Sequence variants of a minibinder against Antitoxin

The target is Antitoxin, with this sequence: MPTIKPVSELRNNFKKISELCHEEGEPVFLTKNGHGDMVVMSLGLYEKQQALLELYQKLSKAETESLSEAPKTSHDKLMKEMKAKLNE

The starting binder has this sequence: DNQFKTQIELFIKILEKIKEGVLTREYVETAQKGFSGYAKTTKSPDGKRFANEVLLFLKELKENIDDPKKLAAIAERYRKRILALDDAIAAAAQ

Backbone model:
């Protein structure tokens, strides 16, 4: 169940909003005049969500490349690139 | 092999996400699906060997997901294991 609070609680009760964001590890949804207006989350949660979105995008790209039969990088070049990246 | 290159880049990205402290159980499980799919479908023996090694890595990460020190240690150990895997393949090709 999402946590929903009036947007006025940001001004009037920031400590509680901050605790809800960190303690539950979920976003808090703020309403204005009965309508959704803002979402608040800890920076840590935002960063975790962005990492997961990036992963989905990369996996989708890999699936598309499997279907395309595009020209391929040689094995030796690929292994050299991997070794260089890992030794950075 | 573009798909193999993408899998290598994904492994390196996972190492970065561990360092950044943003790895979650869901992230690891999603990555497991990707590498498992690649391992099943790839015709590259080296790609399959790589993917299987990464799957062992991901299993250890999931088992220790709540311990950042262990995640960092696992990452360093598998970085070395992947580098050693490449050296063994190169030596066998001679």
């Amino acid at each position: 169940m999402p946590t929903i609070k009036p947007v006025s609680e940001l001004r009037n009760n920031f400590k509680k909003i901050s605790e809800l964001c960190h303690e539950e590890g979920e976003p808090v949804f703020l309403t204005k005049n009965g309508h959704g207006d803002m979402v608040v989350m800890s920076l840590g949660l935002y960063e975790k969500q962005q990492a997961l979105l990036e992963l989905y995008q990369k996996l989708s790209k890999a699936e598309t490349e499997s279907l395309s039969e595009a020209p391929k990088t040689s094995h030796d070049k690929l292994m050299k690139e991997m070794k260089a990246k890992l030794n950075e | 092999d573009n798909q193999f290159k993408t899998q290598i880049e994904l492994f390196i990205k996972i190492l970065e996400k561990i360092k950044e402290g943003v790895l979650t159980r869901e992230y690891v499980e999603t990555a497991q699906k990707g590498f498992s799919g690649y391992a099943k479908t790839t015709k590259s023996p080296d790609g399959k060997r790589f993917a299987n090694e990464v799957l062992l890595f991901l299993k250890e990460l999931k088992e220790n997901i709540d311990d950042p020190k262990k995640l960092a240690a696992i990452a360093e150990r598998y970085r070395k294991r992947i580098l050693a895997l490449d050296d063994a393949i190169a030596a066998a090709a001679q």

All structures and effects here are computed rather than measured, and rest on how a model rates the predicted interface.

Does a binder with leucine in place of Asp1 and proline in place of Asp87 fit the target better? No, predicted binding is far worse, and the model finds no reliable placement. Binder Asp1 only grazes the target, but Asp87, in helix 4, forms a salt bridge with target Lys83. Proline removes that charge and may distort the helix, although this design cannot separate the two mutations.

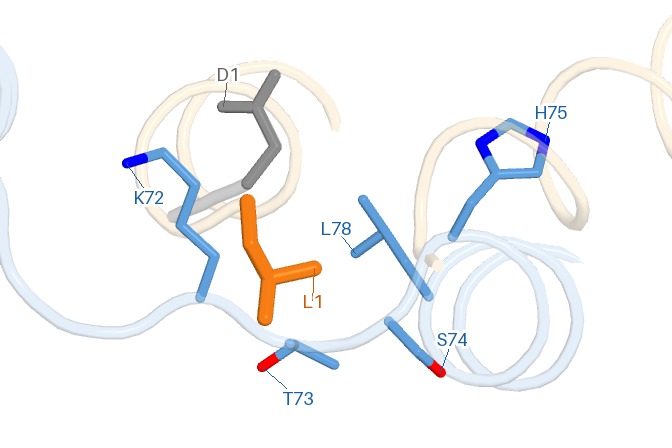
Leucine in place of binder Asp1, laid onto the earlier pose near target Lys72, Thr73 and Leu78, with the old side chain gray, the new one orange and target residues blue. These views use one predicted model apiece and draw its polar contacts as dashes; a bond that most other predictions lack is treated as absent in the text.

Do aspartate in place of Asn2 and valine in place of Ile8 affect how the binder binds? They seem to: predicted binding weakens sharply, with no dependable pose. In the parent sequence, Asn2 hydrogen bonds to the backbone of target Pro71, and Ile8 in helix 1 rests against target Leu78 and Met82. The shorter valine may fill that hydrophobic patch less well, but either mutation could be responsible.

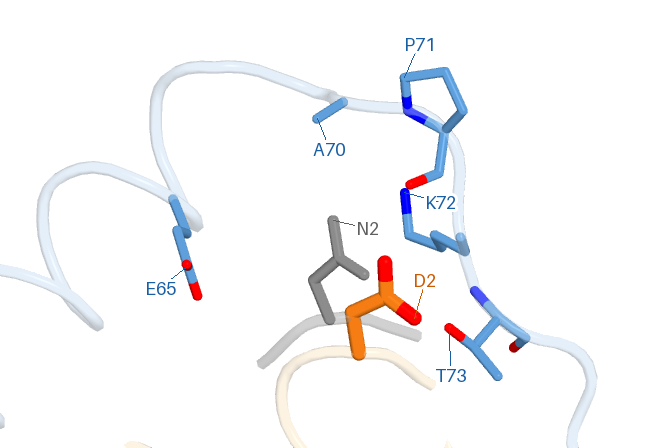
Aspartate in place of binder Asn2, laid onto the earlier pose near target Glu65, Pro71 and Lys72.

What do methionine in place of Asn2 and threonine in place of Arg79 do to the binder? They greatly impair predicted binding and leave its position uncertain. Both original side chains hydrogen bond to the target's backbone, Asn2 at Pro71 and Arg79, from helix 4, at Leu86. Methionine cannot donate such a bond, and threonine is probably too short to reach.

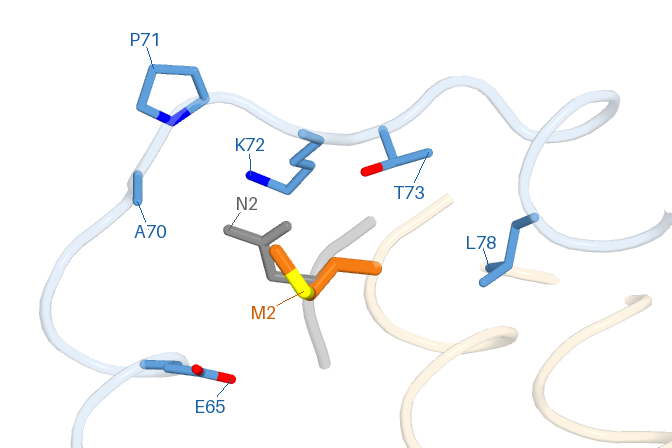
Methionine in place of binder Asn2, laid onto the earlier pose near target Pro71, Lys72 and Leu78.

In which direction does leucine in place of binder Lys13 push predicted binding? Upward, and this design becomes the parent sequence. The lysine, in helix 1, forms a salt bridge with target Glu54 but also lies against target Lys58. Leucine keeps contact with Glu54 alone. Relief from repulsion between the lysines may outweigh the lost bridge, especially since binder Lys17 can also pair with that glutamate.

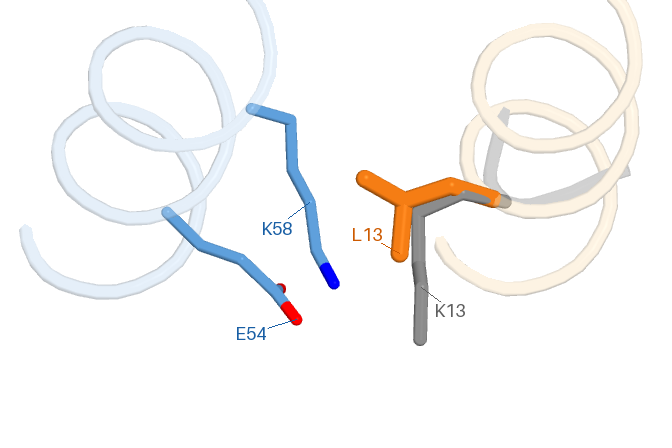
Leucine in place of binder Lys13, with target Glu54 and Lys58.

Do aspartate in place of Asn2 and isoleucine in place of Thr30 improve the binder's complementarity? No, modelled binding worsens. Binder Asn2 now touches target Glu65 and Lys72, whereas aspartate keeps only Lys72, perhaps because the glutamate repels it. In helix 2, isoleucine meets target Leu55 and Tyr56 just as threonine does, so the contacts say little about its share.

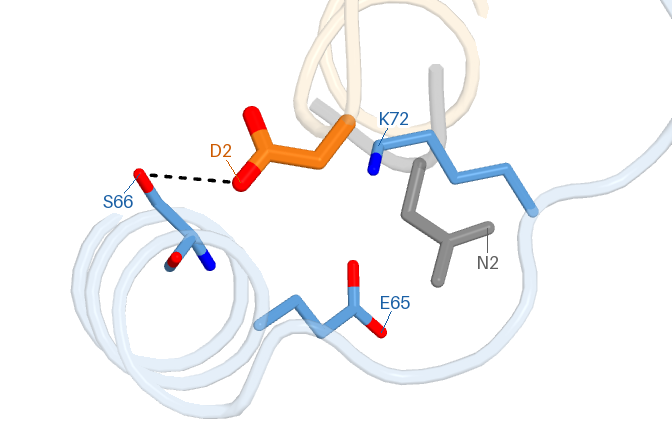
Aspartate in place of binder Asn2 near target Glu65, Ser66 and Lys72, with the old binder laid onto the new pose.

Does it matter if the binder has lysine in place of Asn2 and tryptophan in place of Phe4? It doesn't appear to: predicted binding is about the same. Neither new side chain holds a steady contact, although Phe4 in helix 1 normally lies against target His75, Leu78 and Met79. The binder shifts, losing contacts with target Ser66, Met82 and Leu86 while gaining others with Lys58 and Leu59, which may compensate. The parent sequence stays.

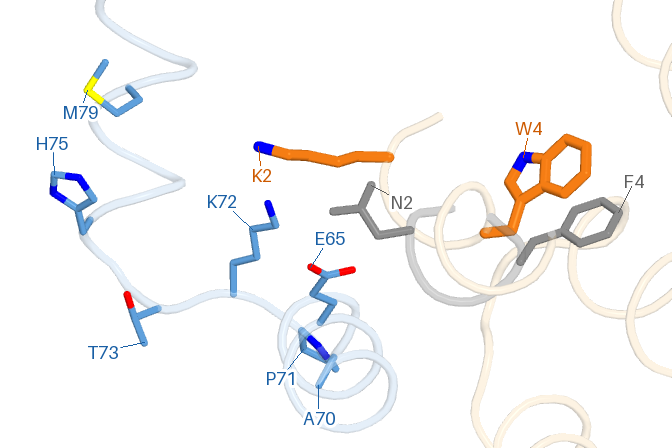
Lysine in place of binder Asn2 and tryptophan in place of Phe4, with target Glu65, Lys72, His75 and Met79.

What happens with threonine in place of binder Gly21 and glycine in place of Tyr27? Predicted binding is severely impaired, and no trustworthy pose emerges. Gly21, in a loop, only brushes target Lys48, while Tyr27 in helix 2 covers target Ala51, Leu52 and Leu55. Losing the ring plausibly uncovers that patch and loosens the helix, though threonine could also strain the loop.

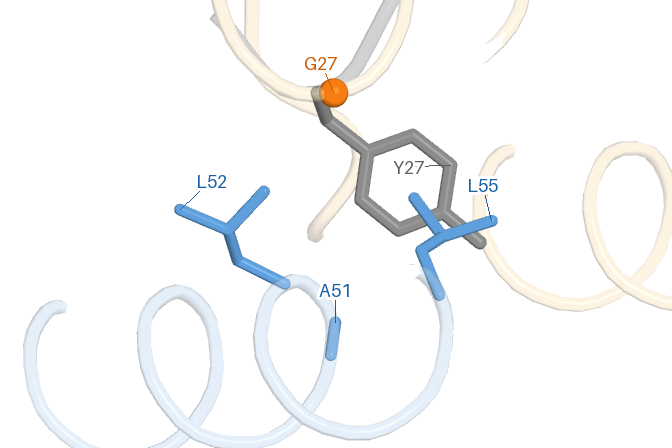
Glycine in place of binder Tyr27, with target Ala51, Leu52 and Leu55.

Which way do tyrosine in place of binder Phe4 and arginine in place of Ile82 move predicted binding? Nowhere much; it stays put, and neither is kept. Tyrosine retains target His75 and Met79 but lets go of Leu78. Arginine, in helix 4, reaches target Leu86 as well as Met82, presumably with its long hydrocarbon stem. Meanwhile binder Phe11 loses target Leu86 and binder Asp86 loses its salt bridge to target Lys83, so gains and losses may cancel.

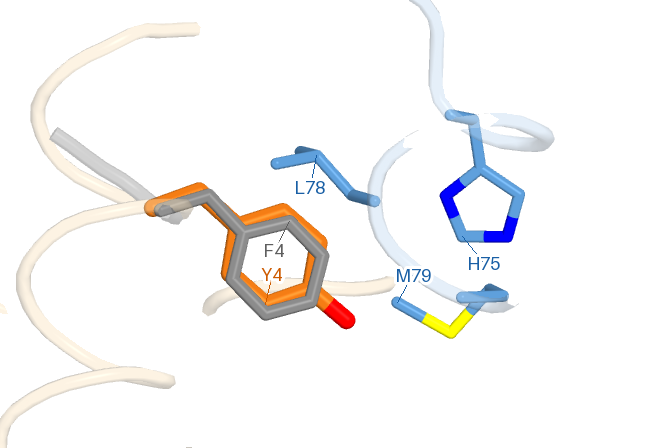
Tyrosine in place of binder Phe4, with target His75, Leu78 and Met79.

Do histidine in place of Asp1 and leucine in place of Gly34 improve the binder's fit? No, computed binding is much worse. Histidine only skims target Ser66, while leucine in helix 2 settles against target Leu59. Elsewhere, binder Gln3 leaves target Ser66, binder Leu10 leaves target Lys58, and binder Thr6 loses its hydrogen bond to target Glu65. The added bulk may nudge helix 1 out of position.

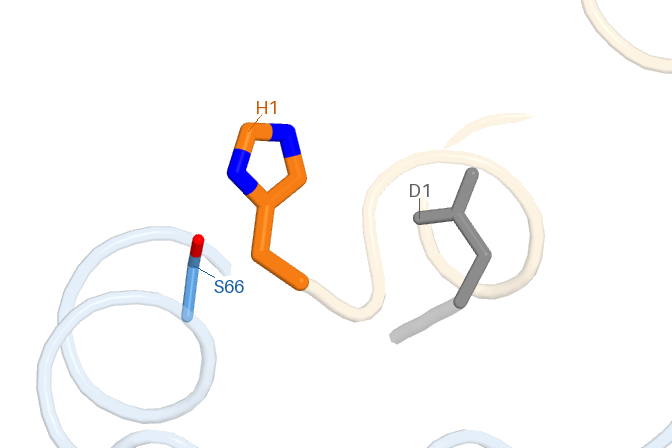
Histidine in place of binder Asp1 near target Ser66, with the old binder laid onto the new pose.

Does histidine in place of Leu10 affect how the binder binds? It seems to: predicted binding weakens drastically, and the model cannot place the binder with confidence. Leu10, in helix 1, lies against target Lys58, close to Leu55 and Leu59. A polar ring probably suits these leucines and the lysine's hydrocarbon stem poorly. Here the loss belongs to a single mutation.

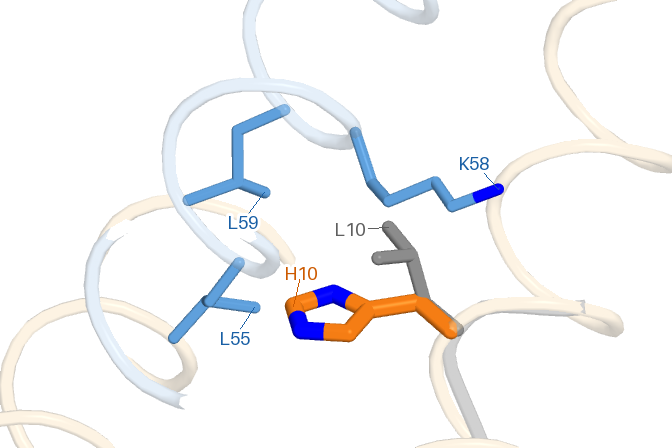
Histidine in place of binder Leu10, laid onto the earlier pose near target Leu55, Lys58 and Leu59.

What do methionine in place of Ala31 and tyrosine in place of Arg79 do to the binder? They strongly impair predicted binding. Methionine in helix 2 reaches target Leu55, and tyrosine meets target Met82, Lys83 and Leu86, but arginine's backbone hydrogen bond is gone. The pose shifts, and binder Gln3, Phe4 and Thr6 lose contacts. The extra packing apparently fails to repay that disruption.

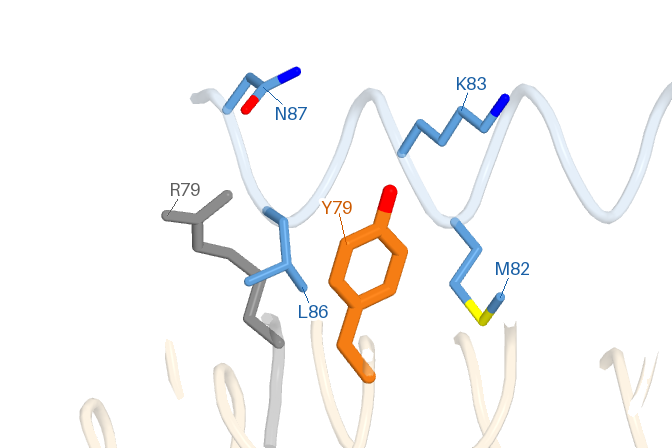
Tyrosine in place of binder Arg79, with target Met82, Lys83, Leu86 and Asn87.

In which direction does tryptophan in place of binder Phe11 push predicted binding? Neither; it stays about level, and the parent sequence keeps phenylalanine. The larger ring in helix 1 touches target Met82 as well as Leu86, and binder Asp86 gains a hydrogen bond to target His75. The contacts do not explain why these additions bring no benefit.

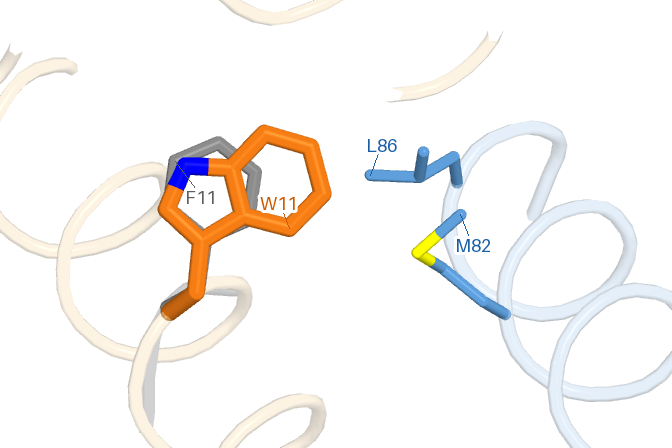
Tryptophan in place of binder Phe11, with target Met82 and Leu86.

Do isoleucine in place of Leu10 and phenylalanine in place of Asp86 improve the binder's complementarity? Yes, predicted binding improves, and both enter the parent sequence. Isoleucine touches target Leu59 as well as Lys58. Phenylalanine, in helix 4, gives up the salt bridge to target Lys83 but spreads across Met79, Met82, Lys83 and Leu86, a largely hydrophobic surface that probably prefers a ring to a charge. Some packing is lost elsewhere, while binder Lys5 and Glu9 gain salt bridges to target Glu81 and Lys85, respectively. Neither mutation can be credited alone.

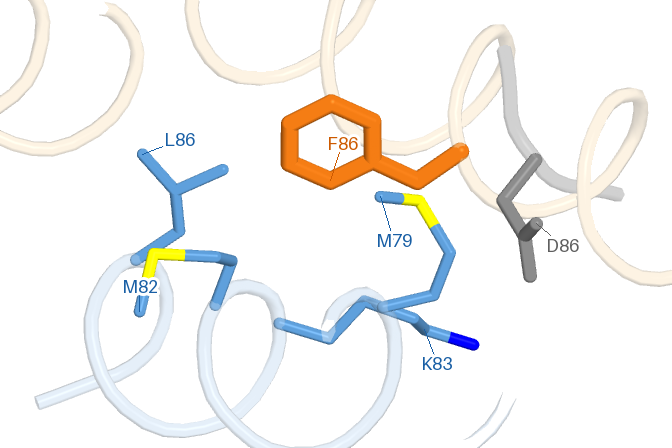
Phenylalanine in place of binder Asp86, with target Met79, Met82, Lys83 and Leu86.

Do serine in place of binder Asp1 and arginine in place of Gln7 make a difference? They seem to: modelled binding improves, and both are carried forward. Serine touches target Glu65, where aspartate has no steady partner, and arginine in helix 1 firms up a glancing contact with target Ala62. Binder Asn2 leaves target Glu65, but binder Gln3 gains hydrogen bonds to the target backbone at Glu65 and Ser66. A less negative binder tip may sit more easily beside this acidic stretch.

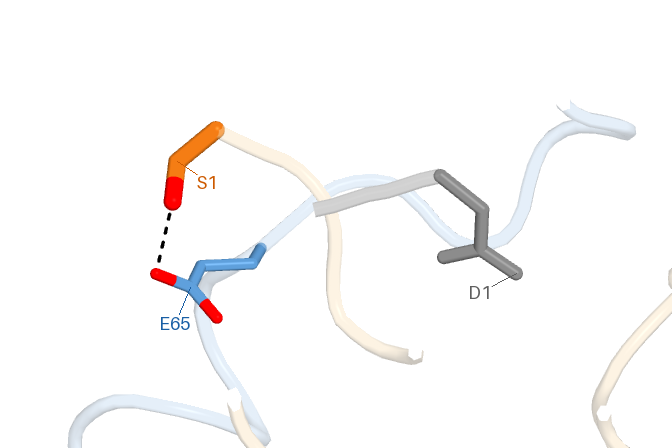
Serine in place of binder Asp1 near target Glu65, with the old binder laid onto the new pose.

What is the effect of tyrosine in place of both Ser1 and Ile82 in the binder? Predicted binding is badly impaired. Tyr1 contacts target His75 instead of Glu65, and Tyr82 finds no steady partner, whereas isoleucine grazes target Leu86. Binder Gln3 loses its backbone bond to target Ser66, and binder Phe4 and Tyr38 part from target His75 and Leu67, respectively. Either bulky ring might unsettle the fit along the target's loop.

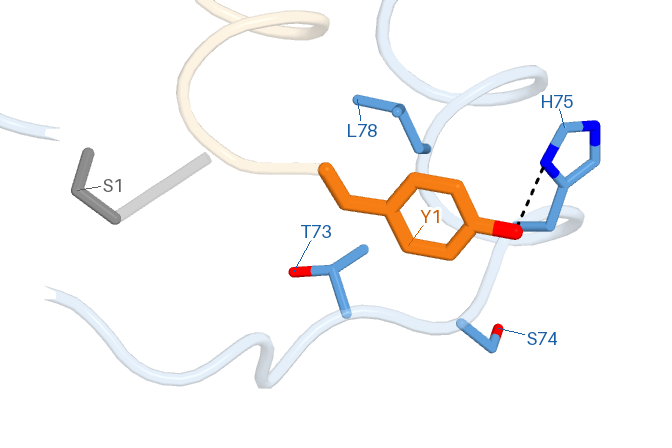
Tyrosine in place of binder Ser1 near target Thr73, His75 and Leu78, with the old binder laid onto the new pose.

Which way do tryptophan in place of binder Ile10 and asparagine in place of Arg79 push predicted binding? Steeply downward, with no reliable pose. Tryptophan may be too large for isoleucine's place against target Lys58 and Leu59. Asparagine may be too short to keep arginine's hydrogen bond, which in this parent sequence goes to target Asn87. Either could account for the loss.

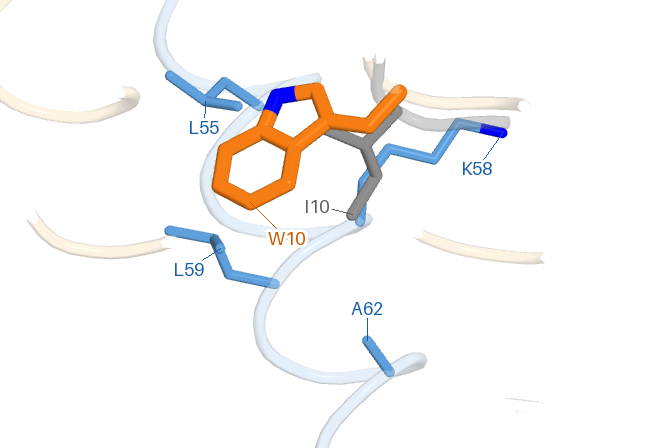
Tryptophan in place of binder Ile10, with target Leu55, Lys58, Leu59 and Ala62.

What do alanine in place of Arg49 and isoleucine in place of Ala90 do to the binder? They enhance predicted binding, and both are kept. Position 49, in helix 3, has no steady target contact either way. Isoleucine in helix 4 keeps alanine's contact with target Met79 and adds Lys80, plausibly extending the hydrophobic packing. Binder Arg7 gains a salt bridge to target Glu63, and binder Thr41 and Ser44 engage target Leu67 and Glu69, while binder Lys5, Arg79 and Leu83 lose contacts. With changes so widespread, either mutation may contribute.

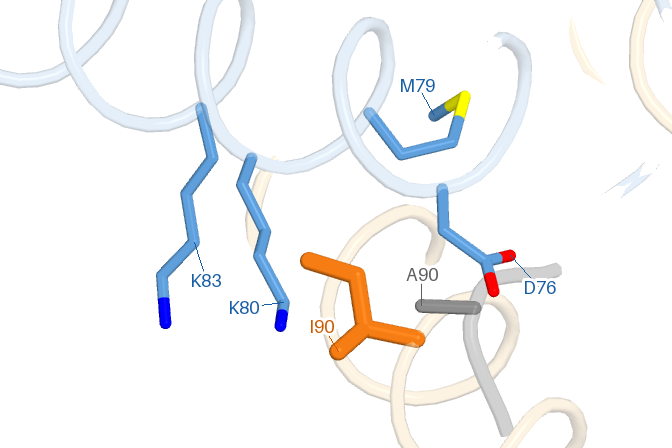
Isoleucine in place of binder Ala90, with target Asp76, Met79, Lys80 and Lys83.

The best design overall carries Ser1, Arg7, Ile10, Leu13, Ala49, Phe86 and Ile90. It has a confidently modelled interface and is predicted to bind far better than the starting binder. Its sequence is: SNQFKTRIEIFILILEKIKEGVLTREYVETAQKGFSGYAKTTKSPDGKAFANEVLLFLKELKENIDDPKKLAAIAERYRKRILALFDAIIAAAQ

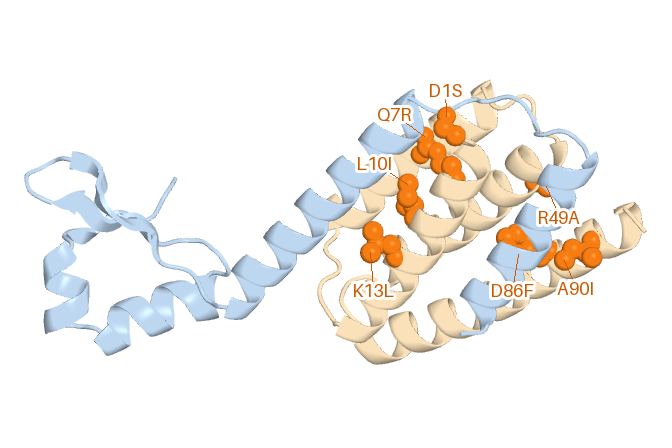
The whole final complex, with the target pale blue, the binder pale orange and side chains that differ from the start as orange spheres.

What does this target want from a binder? The predictions favor hydrophobic cover along its helices. Binder Tyr27 covers target Ala51, Leu52 and Leu55, a medium aliphatic side chain at position 10 fits against target Lys58 and Leu59, and leucine is preferred to lysine at position 13. On the target surface running from Met79 to Leu86, the best design places aromatic rings at binder positions 4, 11 and 86 and isoleucines at 8 and 90.

Around that core, the predictions favor a small neutral residue at binder position 1 together with arginine at 7, with Gln3 bonded to the backbone of the target's loop. Binder Lys17 and Asp87 keep salt bridges to target Glu54 and Lys83. The clearest thing to avoid is histidine at binder position 10. Paired mutations also argue, less directly, against tryptophan there, bulky residues at position 1, aspartate at 2, glycine at 27, proline at 87 and replacing Arg79. Larger rings at 4 and 11 bring no predicted gain, so added bulk is best judged by whether the rest of the interface holds together.